# Editing a nanobody against a Shewanella avidin

The target was an avidin/streptavidin protein from Shewanella denitrificans, possibly a single domain of it: MAMAQELTAMSAWVNQDGSTLYINSINAQGELTGSYINRAAGFACQNSPYPVNGWVFGTAISFSTKWLNSVESCNSITSWSGFYINTGGQGKISTLWQLVVNGSSSPSQILKGQDVFSQTSA

The starting binder was a 115-residue nanobody: QVQLVESGGGLVQAGGSLRLSCAASGFTFSNYMVYWYRQAPGKEREWVAAIFVPLDIREYADSVKGRFTISRDNAKNTVYLQMNSLKPEDTAVYYCYVNRSSDYWGQGTQVTVSA

Computed backbone of the complex, before any changes:
């Protein structure tokens, strides 16, 4: 049975480090809301939810979080940009991310990496 | 209009249990992530637990893992926080929270844990 190629709201995703992205809504204009729980080793702000906002346009997706919540502040922002694919019924979001610490004054201080998210099934 | 109403708070001795409820009106929880936060006097509001209702995925702050359980009843449009093995440091006003298009907070329910 053919699977839908479209990224949908009310979905959950886990990346290679065990971090989770929860997509709550995507409105008619493609505005995304959700939450993110970091579990990557070597980065603080772990194991508590941070709000995310972003955009979906077809298979293209971006989202960002400010690392400030009631549990911990890591004085920084991460933005992810990437794309959604579905291979054999498994949804994936492949991203490049950038993290900027408050007070950065040069592009060379921007941290970057890759995160690949796999859709969590019911 | 969207409303979140918490209930079930009260006074309990250390080691005891309480179950908090958060009932929603004006929307259904079934499509959202629902959070419990708490705020003790003189402290900032602190995250406690969350449930991604569509898939029943549950998340907990380290301070409450193994003692608290978040759950939901979609038919009653209600989320619960079962609090076991309560400690005096759990004393706080407990708030239900949802982020839809804006932040929605309940009015809170007081939990007091005596030694």
């Amino acid at each position: 049975m053919a699977m839908a190629q479209e990224l949908t709201a009310m979905s959950a995703w886990v990346n290679q480090d065990g971090s989770t992205l929860y997509i709550n809504s995507i409105n008619a204009q493609g505005e995304l809301t959700g939450s993110y729980i970091n579990r990557a080793a070597g980065f603080a702000c772990q194991n508590s939810p941070y709000p995310v906002n972003g955009w979906v346009f077809g298979t293209a997706i971006s989202f960002s979080t400010k690392w400030l919540n009631s549990v911990e502040s890591c004085n920084s922002i991460t933005s992810w940009s990437g794309f959604y694919i579905n291979t054999g019924g498994q949804g994936k979001i492949s991203t490049l991310w950038q993290l900027v610490v408050n007070g950065s004054s040069s592009p060379s201080q921007i941290l970057k990496g890759q995160d690949v998210f796999s859709q969590t099934s019911a | 209009q969207v409303q979140l109403v918490e209930s079930g708070g009260g006074l309990v001795q250390a080691g005891g249990s309480l179950r908090l409820s958060c009932a929603a009106s004006g929307f259904t929880f079934s499509n959202y992530m629902v959070y419990w936060y708490r705020q003790a006097p003189g402290k900032e509001r602190e995250w406690v637990a969350a449930i991604f209702v569509p898939l029943d995925i549950r998340e907990y702050a380290d301070s409450v893992k193994g003692r608290f359980t978040i759950s939901r009843d979609n038919a009653k449009n209600t989320v619960y926080l079962q609090m076991n093995s309560l400690k005096p440091e759990d004393t706080a006003v407990y708030y239900c929270y949802v982020n839809r298009s804006s932040d929605y907070w309940g009015q809170g329910t007081q939990v007091t844990v005596s030694a």

The site on the target spanned strand residues, including Met10, Ala12, Tyr22, Ser35 and Ile37, and loop residues, including Arg39, Pro49, Ser70 and Ala122. The binder met it through its CDR1 and CDR2 loops and framework residues Tyr37, Arg45 and Trp47. Numbering is sequential along each chain, not by an antibody scheme.

Every structure here, and every gain, loss or tie, was estimated by computation, not measured. Each candidate was compared with the reference, the best design up to that point. Edited residues belong to the binder, and the partners they touch belong to the target.

## 1. Positions 54 and 100

The first candidate changed proline 54 to isoleucine in CDR2 and arginine 100 to tyrosine in CDR3. Pro54 had rested against Met10, while Arg100 only grazed Thr33. The calculation disfavored the pair, and no reliable pose emerged. Losing proline's backbone constraint may have altered the loop, though neither edit was isolated.

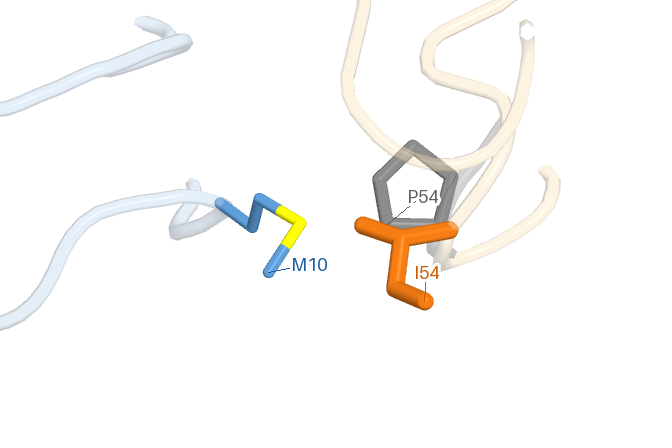
Proline 54 to isoleucine beside Met10, with the old side chain gray, the new one orange and target residues blue. Each close-up shows one of several predicted models, with close polar atoms joined by dashes; only those that persist from model to model count as bonds in the text.

## 2. Positions 57 and 58

In CDR2, isoleucine 57 to threonine accompanied arginine 58 to lysine. Ile57 had leaned on Tyr22, and Arg58 had no lasting partner. This candidate was disfavored, its placement uncertain. Smaller, more polar threonine probably covered the aromatic ring less well.

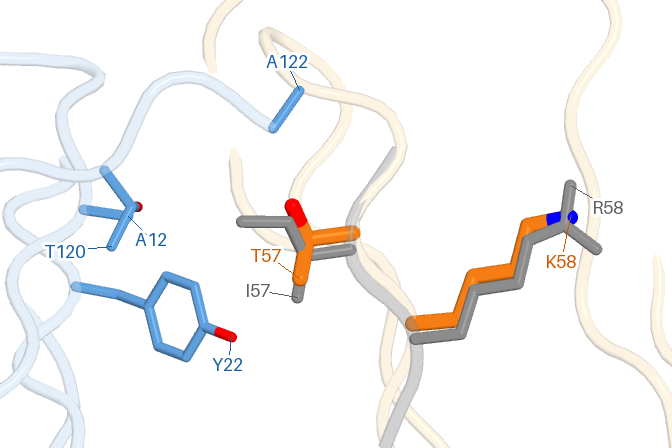
Isoleucine 57 to threonine and arginine 58 to lysine, with target Ala12, Tyr22, Thr120 and Ala122.

## 3. Positions 33, 52 and 99

The edits were methionine 33 to arginine, phenylalanine 52 to tryptophan and asparagine 99 to tyrosine, one per CDR. Met33 had touched Tyr22, Phe52 had covered Met10, Ser11, Ala12 and Tyr22, and Asn99 had brushed Asn24 and Pro51. The calculation strongly disfavored the result and could not place it reliably. Added charge and bulk may have disrupted packing around Tyr22.

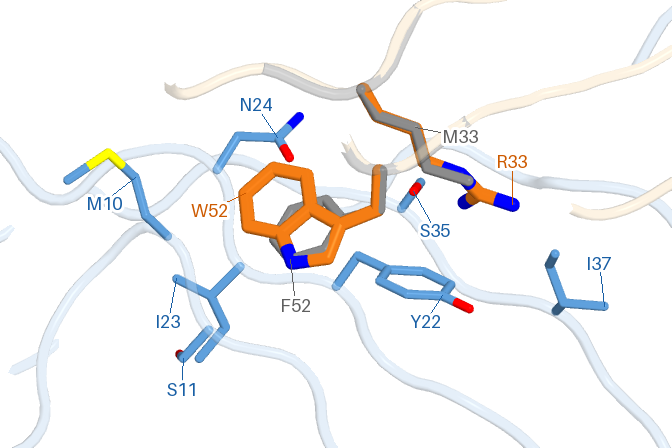
Phenylalanine 52 to tryptophan and methionine 33 to arginine, laid onto the earlier pose near target Met10 and Tyr22.

## 4. Positions 52 and 57

Here phenylalanine 52 to tryptophan was paired with isoleucine 57 to arginine. Both original side chains had lain against Tyr22. The pair was heavily disfavored, with no dependable pose. A larger ring might crowd this patch, and arginine's charge would be costly to bury.

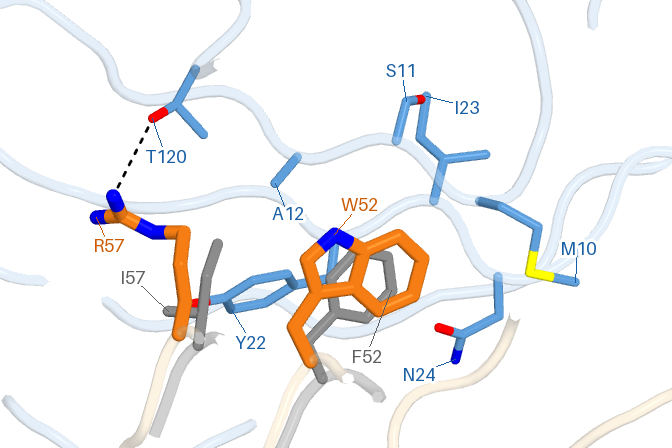
Phenylalanine 52 to tryptophan and isoleucine 57 to arginine, near target Met10, Ala12 and Tyr22.

## 5. Positions 35, 55 and 59

This candidate combined tyrosine 35 to leucine in CDR1 with leucine 55 to methionine and glutamate 59 to glutamine in CDR2. Tyr35 had hydrogen-bonded to Ser35 and touched Pro49, while Leu55 met Ala122. Glu59 had hydrogen-bonded to Tyr22, touched Ile37 and formed a salt bridge with Arg39.

It was strongly disfavored, and its pose was unresolved. Neutral glutamine cannot form a salt bridge, one plausible cause.

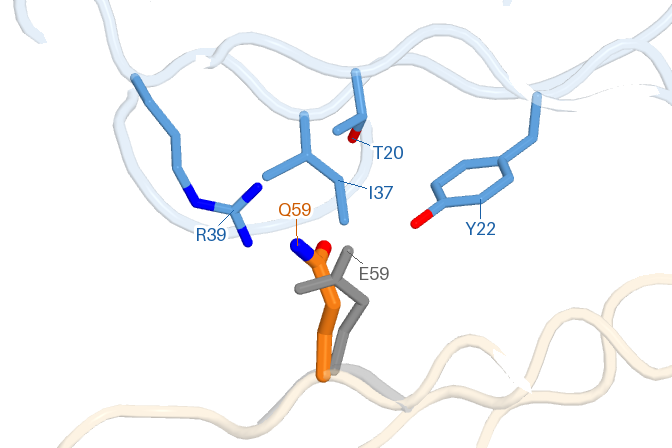
Glutamate 59 to glutamine, laid onto the earlier pose beside target Tyr22, Ile37 and Arg39.

## 6. Positions 29 and 57

Next came phenylalanine 29 to isoleucine in CDR1 and isoleucine 57 to methionine. Phe29 had no lasting partner, and Ile57 touched only Tyr22. The calculation favored this candidate, which became the reference.

Met57 reached Ala12 and Thr120 as well as Tyr22, and Glu59 gained packing against Tyr22. Ile29 made no steady contact, so methionine's longer, flexible chain was the likelier cause, although it was not tested alone.

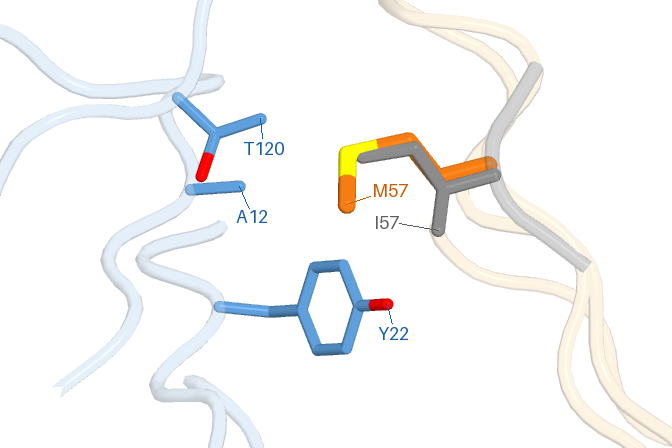
Isoleucine 57 to methionine, with target Ala12, Tyr22 and Thr120.

## 7. Positions 35 and 59

Tyrosine 35 to leucine returned with glutamate 59 to aspartate. The old residues had engaged Ser35 and Pro49, and Tyr22, Ile37 and Arg39, respectively. The candidate was strongly disfavored and lacked a trustworthy pose. Aspartate kept the charge but, one carbon shorter, may not have reached its partners. Losing the ring at 35 could also have mattered.

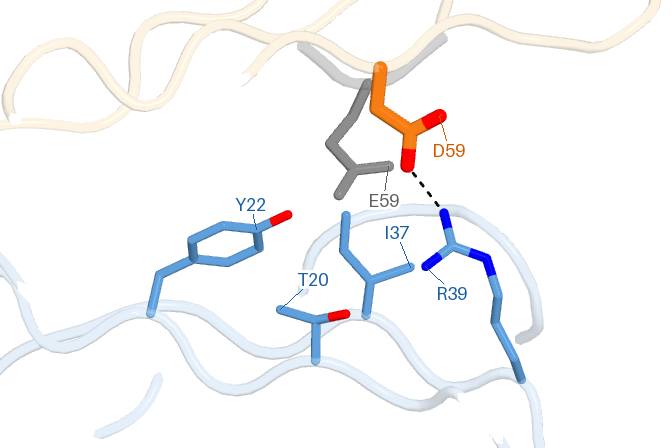
Glutamate 59 to aspartate, with target Tyr22, Ile37 and Arg39.

## 8. Positions 31 and 59

The edits were asparagine 31 to phenylalanine, at a CDR1 contact with Met10, and glutamate 59 to isoleucine, at the salt bridge with Arg39. The calculation disfavored them by a wide margin and settled on no pose. Isoleucine offers neither charge nor hydrogen bonding, which probably left Arg39 and Tyr22 without their polar partner.

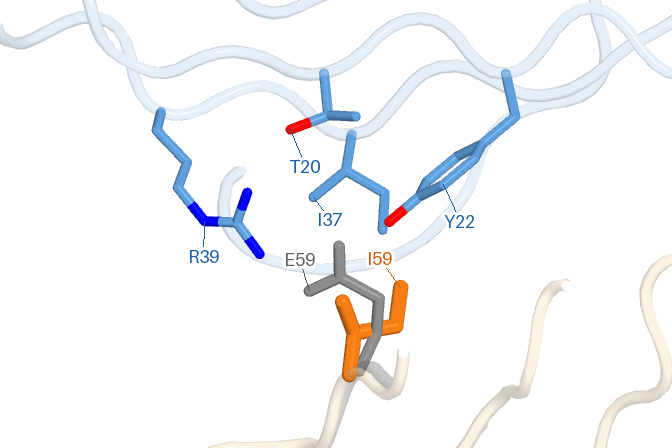
Glutamate 59 to isoleucine, laid onto the earlier pose near target Tyr22, Ile37 and Arg39.

## 9. Positions 32 and 55

This candidate carried tyrosine 32 to arginine in CDR1 and leucine 55 to methionine. Tyr32 had skimmed Asn24, and Leu55 had touched Ala122. It was disfavored. Arg32 still skimmed Asn24, while Met55 shifted to Thr120 and Ser121. These contacts did not clearly explain the loss.

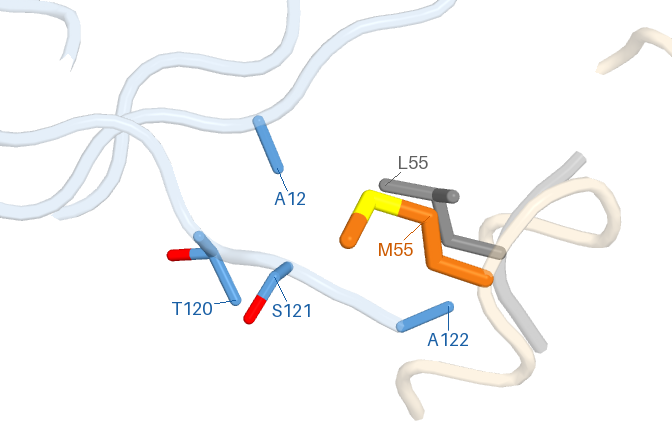
Leucine 55 to methionine, with target Thr120, Ser121 and Ala122.

## 10. Positions 52, 57 and 100

Phenylalanine 52 to tyrosine joined methionine 57 to threonine and arginine 100 to valine. Phe52 and Met57 had shared Ala12 and Tyr22, while Arg100 had no steady partner. The set was strongly disfavored, with no reliable placement. Both CDR2 edits brought hydroxyls to a patch that seemed to prefer nonpolar cover.

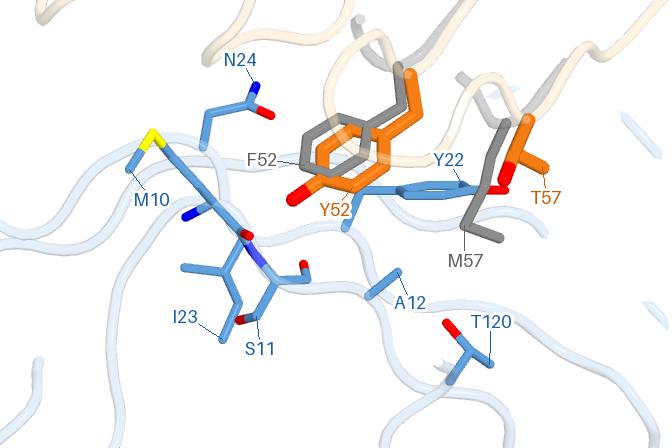
Phenylalanine 52 to tyrosine and methionine 57 to threonine, near target Met10, Ala12, Tyr22 and Thr120.

## 11. Positions 31, 32 and 52

The edits were asparagine 31 to glycine, tyrosine 32 to isoleucine and phenylalanine 52 to tyrosine. Asn31 and Phe52 had both touched Met10, and Tyr32 had grazed Asn24. Again the calculation strongly disfavored the candidate and left its pose uncertain. The ring's added hydroxyl may have lacked room, and glycine may have loosened CDR1.

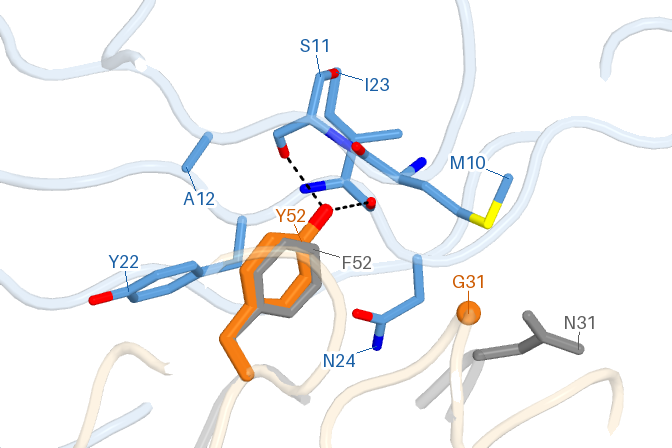
Phenylalanine 52 to tyrosine and asparagine 31 to glycine, near target Met10, Tyr22 and Asn24.

## 12. Positions 31, 32 and 52

The same residues, with the same contacts, were changed differently: asparagine 31 to serine, tyrosine 32 to arginine and phenylalanine 52 to leucine. This set was heavily disfavored and gave no credible pose. Leucine is nonpolar but lacks a flat ring, suggesting that shape also mattered at 52.

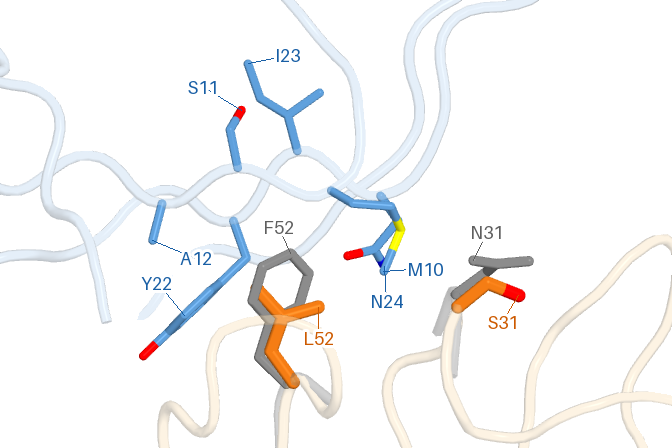
Phenylalanine 52 to leucine and asparagine 31 to serine, near target Met10, Ala12 and Tyr22.

## 13. Positions 31, 32 and 35

Within CDR1, the edits were asparagine 31 to threonine, tyrosine 32 to serine and tyrosine 35 to glutamate. Asn31 had met Met10, Tyr32 had grazed Asn24, and Tyr35 had engaged Ser35 and Pro49. The calculation disfavored them. Thr31 and Ser32 kept the old contacts, but Glu35 hardly reached either partner, making the lost ring a likely cause.

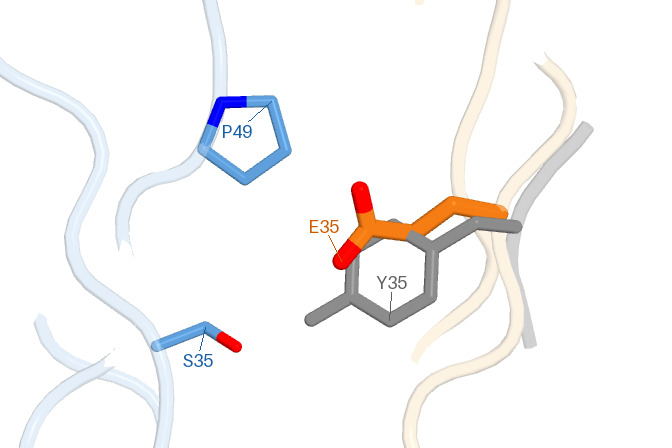
Tyrosine 35 to glutamate, with target Ser35 and Pro49.

## 14. Positions 31, 35 and 102

This candidate combined asparagine 31 to glutamine, tyrosine 35 to phenylalanine and, in CDR3, serine 102 to glycine. Asn31 had touched Met10, Tyr35 had engaged Ser35 and Pro49, and Ser102 had no steady partner. It was favored and became the reference.

Gln31 kept Met10, Gly102 made no lasting contact, and Met57 replaced Leu55 against Ala122. Phe35 stayed on Pro49 without the hydrogen bond. The ring therefore seemed more important than its hydroxyl, though no single edit could be credited.

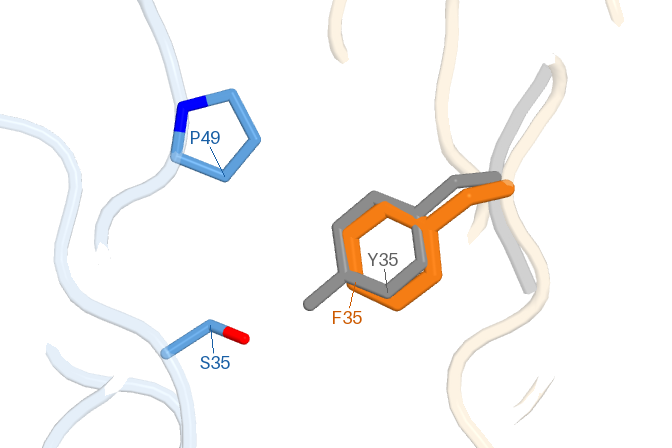
Tyrosine 35 to phenylalanine, with target Ser35 and Pro49.

## 15. Positions 55 and 99

Leucine 55 to isoleucine came with asparagine 99 to aspartate. Leu55 had by now settled against Ser121, and Asn99 grazed Asn24. The pair was strongly disfavored.

Ile55 touched Thr120 and Ser121, and Asp99 still grazed Asn24. However, Pro54 lost Met10, and Met57 lost Ala12 and Ala122. Isoleucine's branching near the backbone may have displaced its CDR2 neighbors, though the new charge could have contributed.

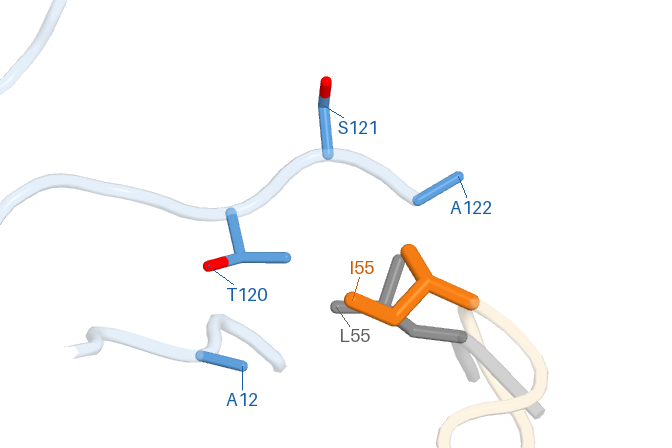
Leucine 55 to isoleucine, with target Ala12, Thr120, Ser121 and Ala122.

## 16. Positions 31, 52 and 54

The edits were glutamine 31 to proline, phenylalanine 52 to tyrosine and proline 54 to aspartate. All three old residues had touched Met10, and Phe52 also met Ser11 and Tyr22. The calculation strongly disfavored the combination, finding no dependable pose. Backbone strain, an extra hydroxyl or a charge beside Met10 could each have been responsible.

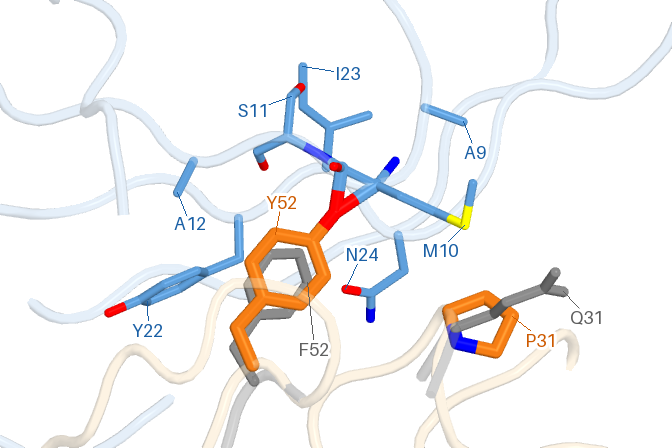
Phenylalanine 52 to tyrosine and glutamine 31 to proline, near target Met10, Ser11 and Tyr22.

## 17. Positions 32 and 54

Tyrosine 32 to serine accompanied proline 54 to asparagine. Tyr32 had brushed Asn24, and Pro54 had rested on Met10. This candidate was favored and became the reference.

Asn54 kept that packing and added a hydrogen bond to the backbone of Met10, which Ser32 only grazed. Gln31 lost Met10, and Met57 lost Ala122. The new bond plausibly outweighed those losses: asparagine's neutral amide can donate a hydrogen bond, unlike the isoleucine and aspartate side chains tried earlier.

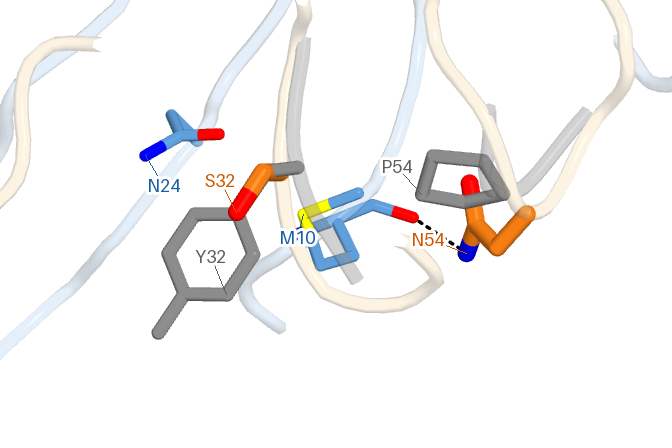
Proline 54 to asparagine and tyrosine 32 to serine, with target Met10 and Asn24.

## The final design

Candidate 17 was the best overall, carrying the edits of candidates 6, 14 and 17. The calculation strongly favored it over the start and modelled its interface with confidence.

Its sequence was: QVQLVESGGGLVQAGGSLRLSCAASGFTISQSMVFWYRQAPGKEREWVAAIFVNLDMREYADSVKGRFTISRDNAKNTVYLQMNSLKPEDTAVYYCYVNRSGDYWGQGTQVTVSA

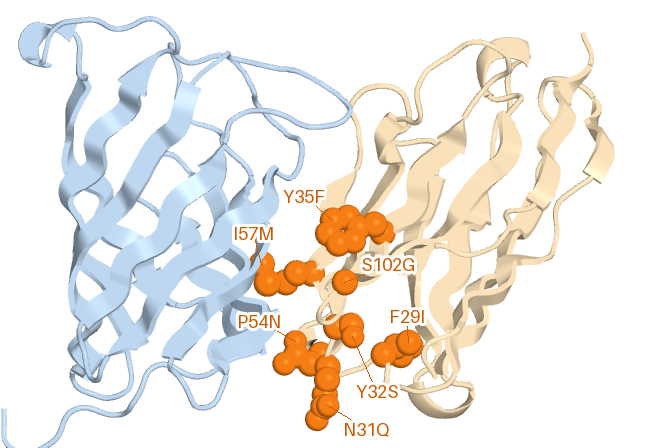
The final complex, with the target pale blue, the binder pale orange and side chains differing from the start as orange spheres.

## What this target wants

The predictions favored nonpolar cover around target Tyr22, supplied by binder Met33, Phe52 and the long, flexible Met57. They favored an aromatic ring at binder 35 against target Pro49, and leucine at 55 near the target's C-terminus. Framework Trp47, never edited, held target Ser48, Pro49, Ser70 and Val71.

Two polar side chains completed the predicted interface. Binder Glu59 had the charge and reach for target Arg39 and Tyr22, and binder Asn54 offered a neutral amide to the backbone of target Met10.

The predictions argued against replacing binder Phe52 or Glu59, removing the ring at 35, or putting threonine or arginine at 57. Because every candidate combined edits, these preferences remain inferences about a design whose real binding is unknown.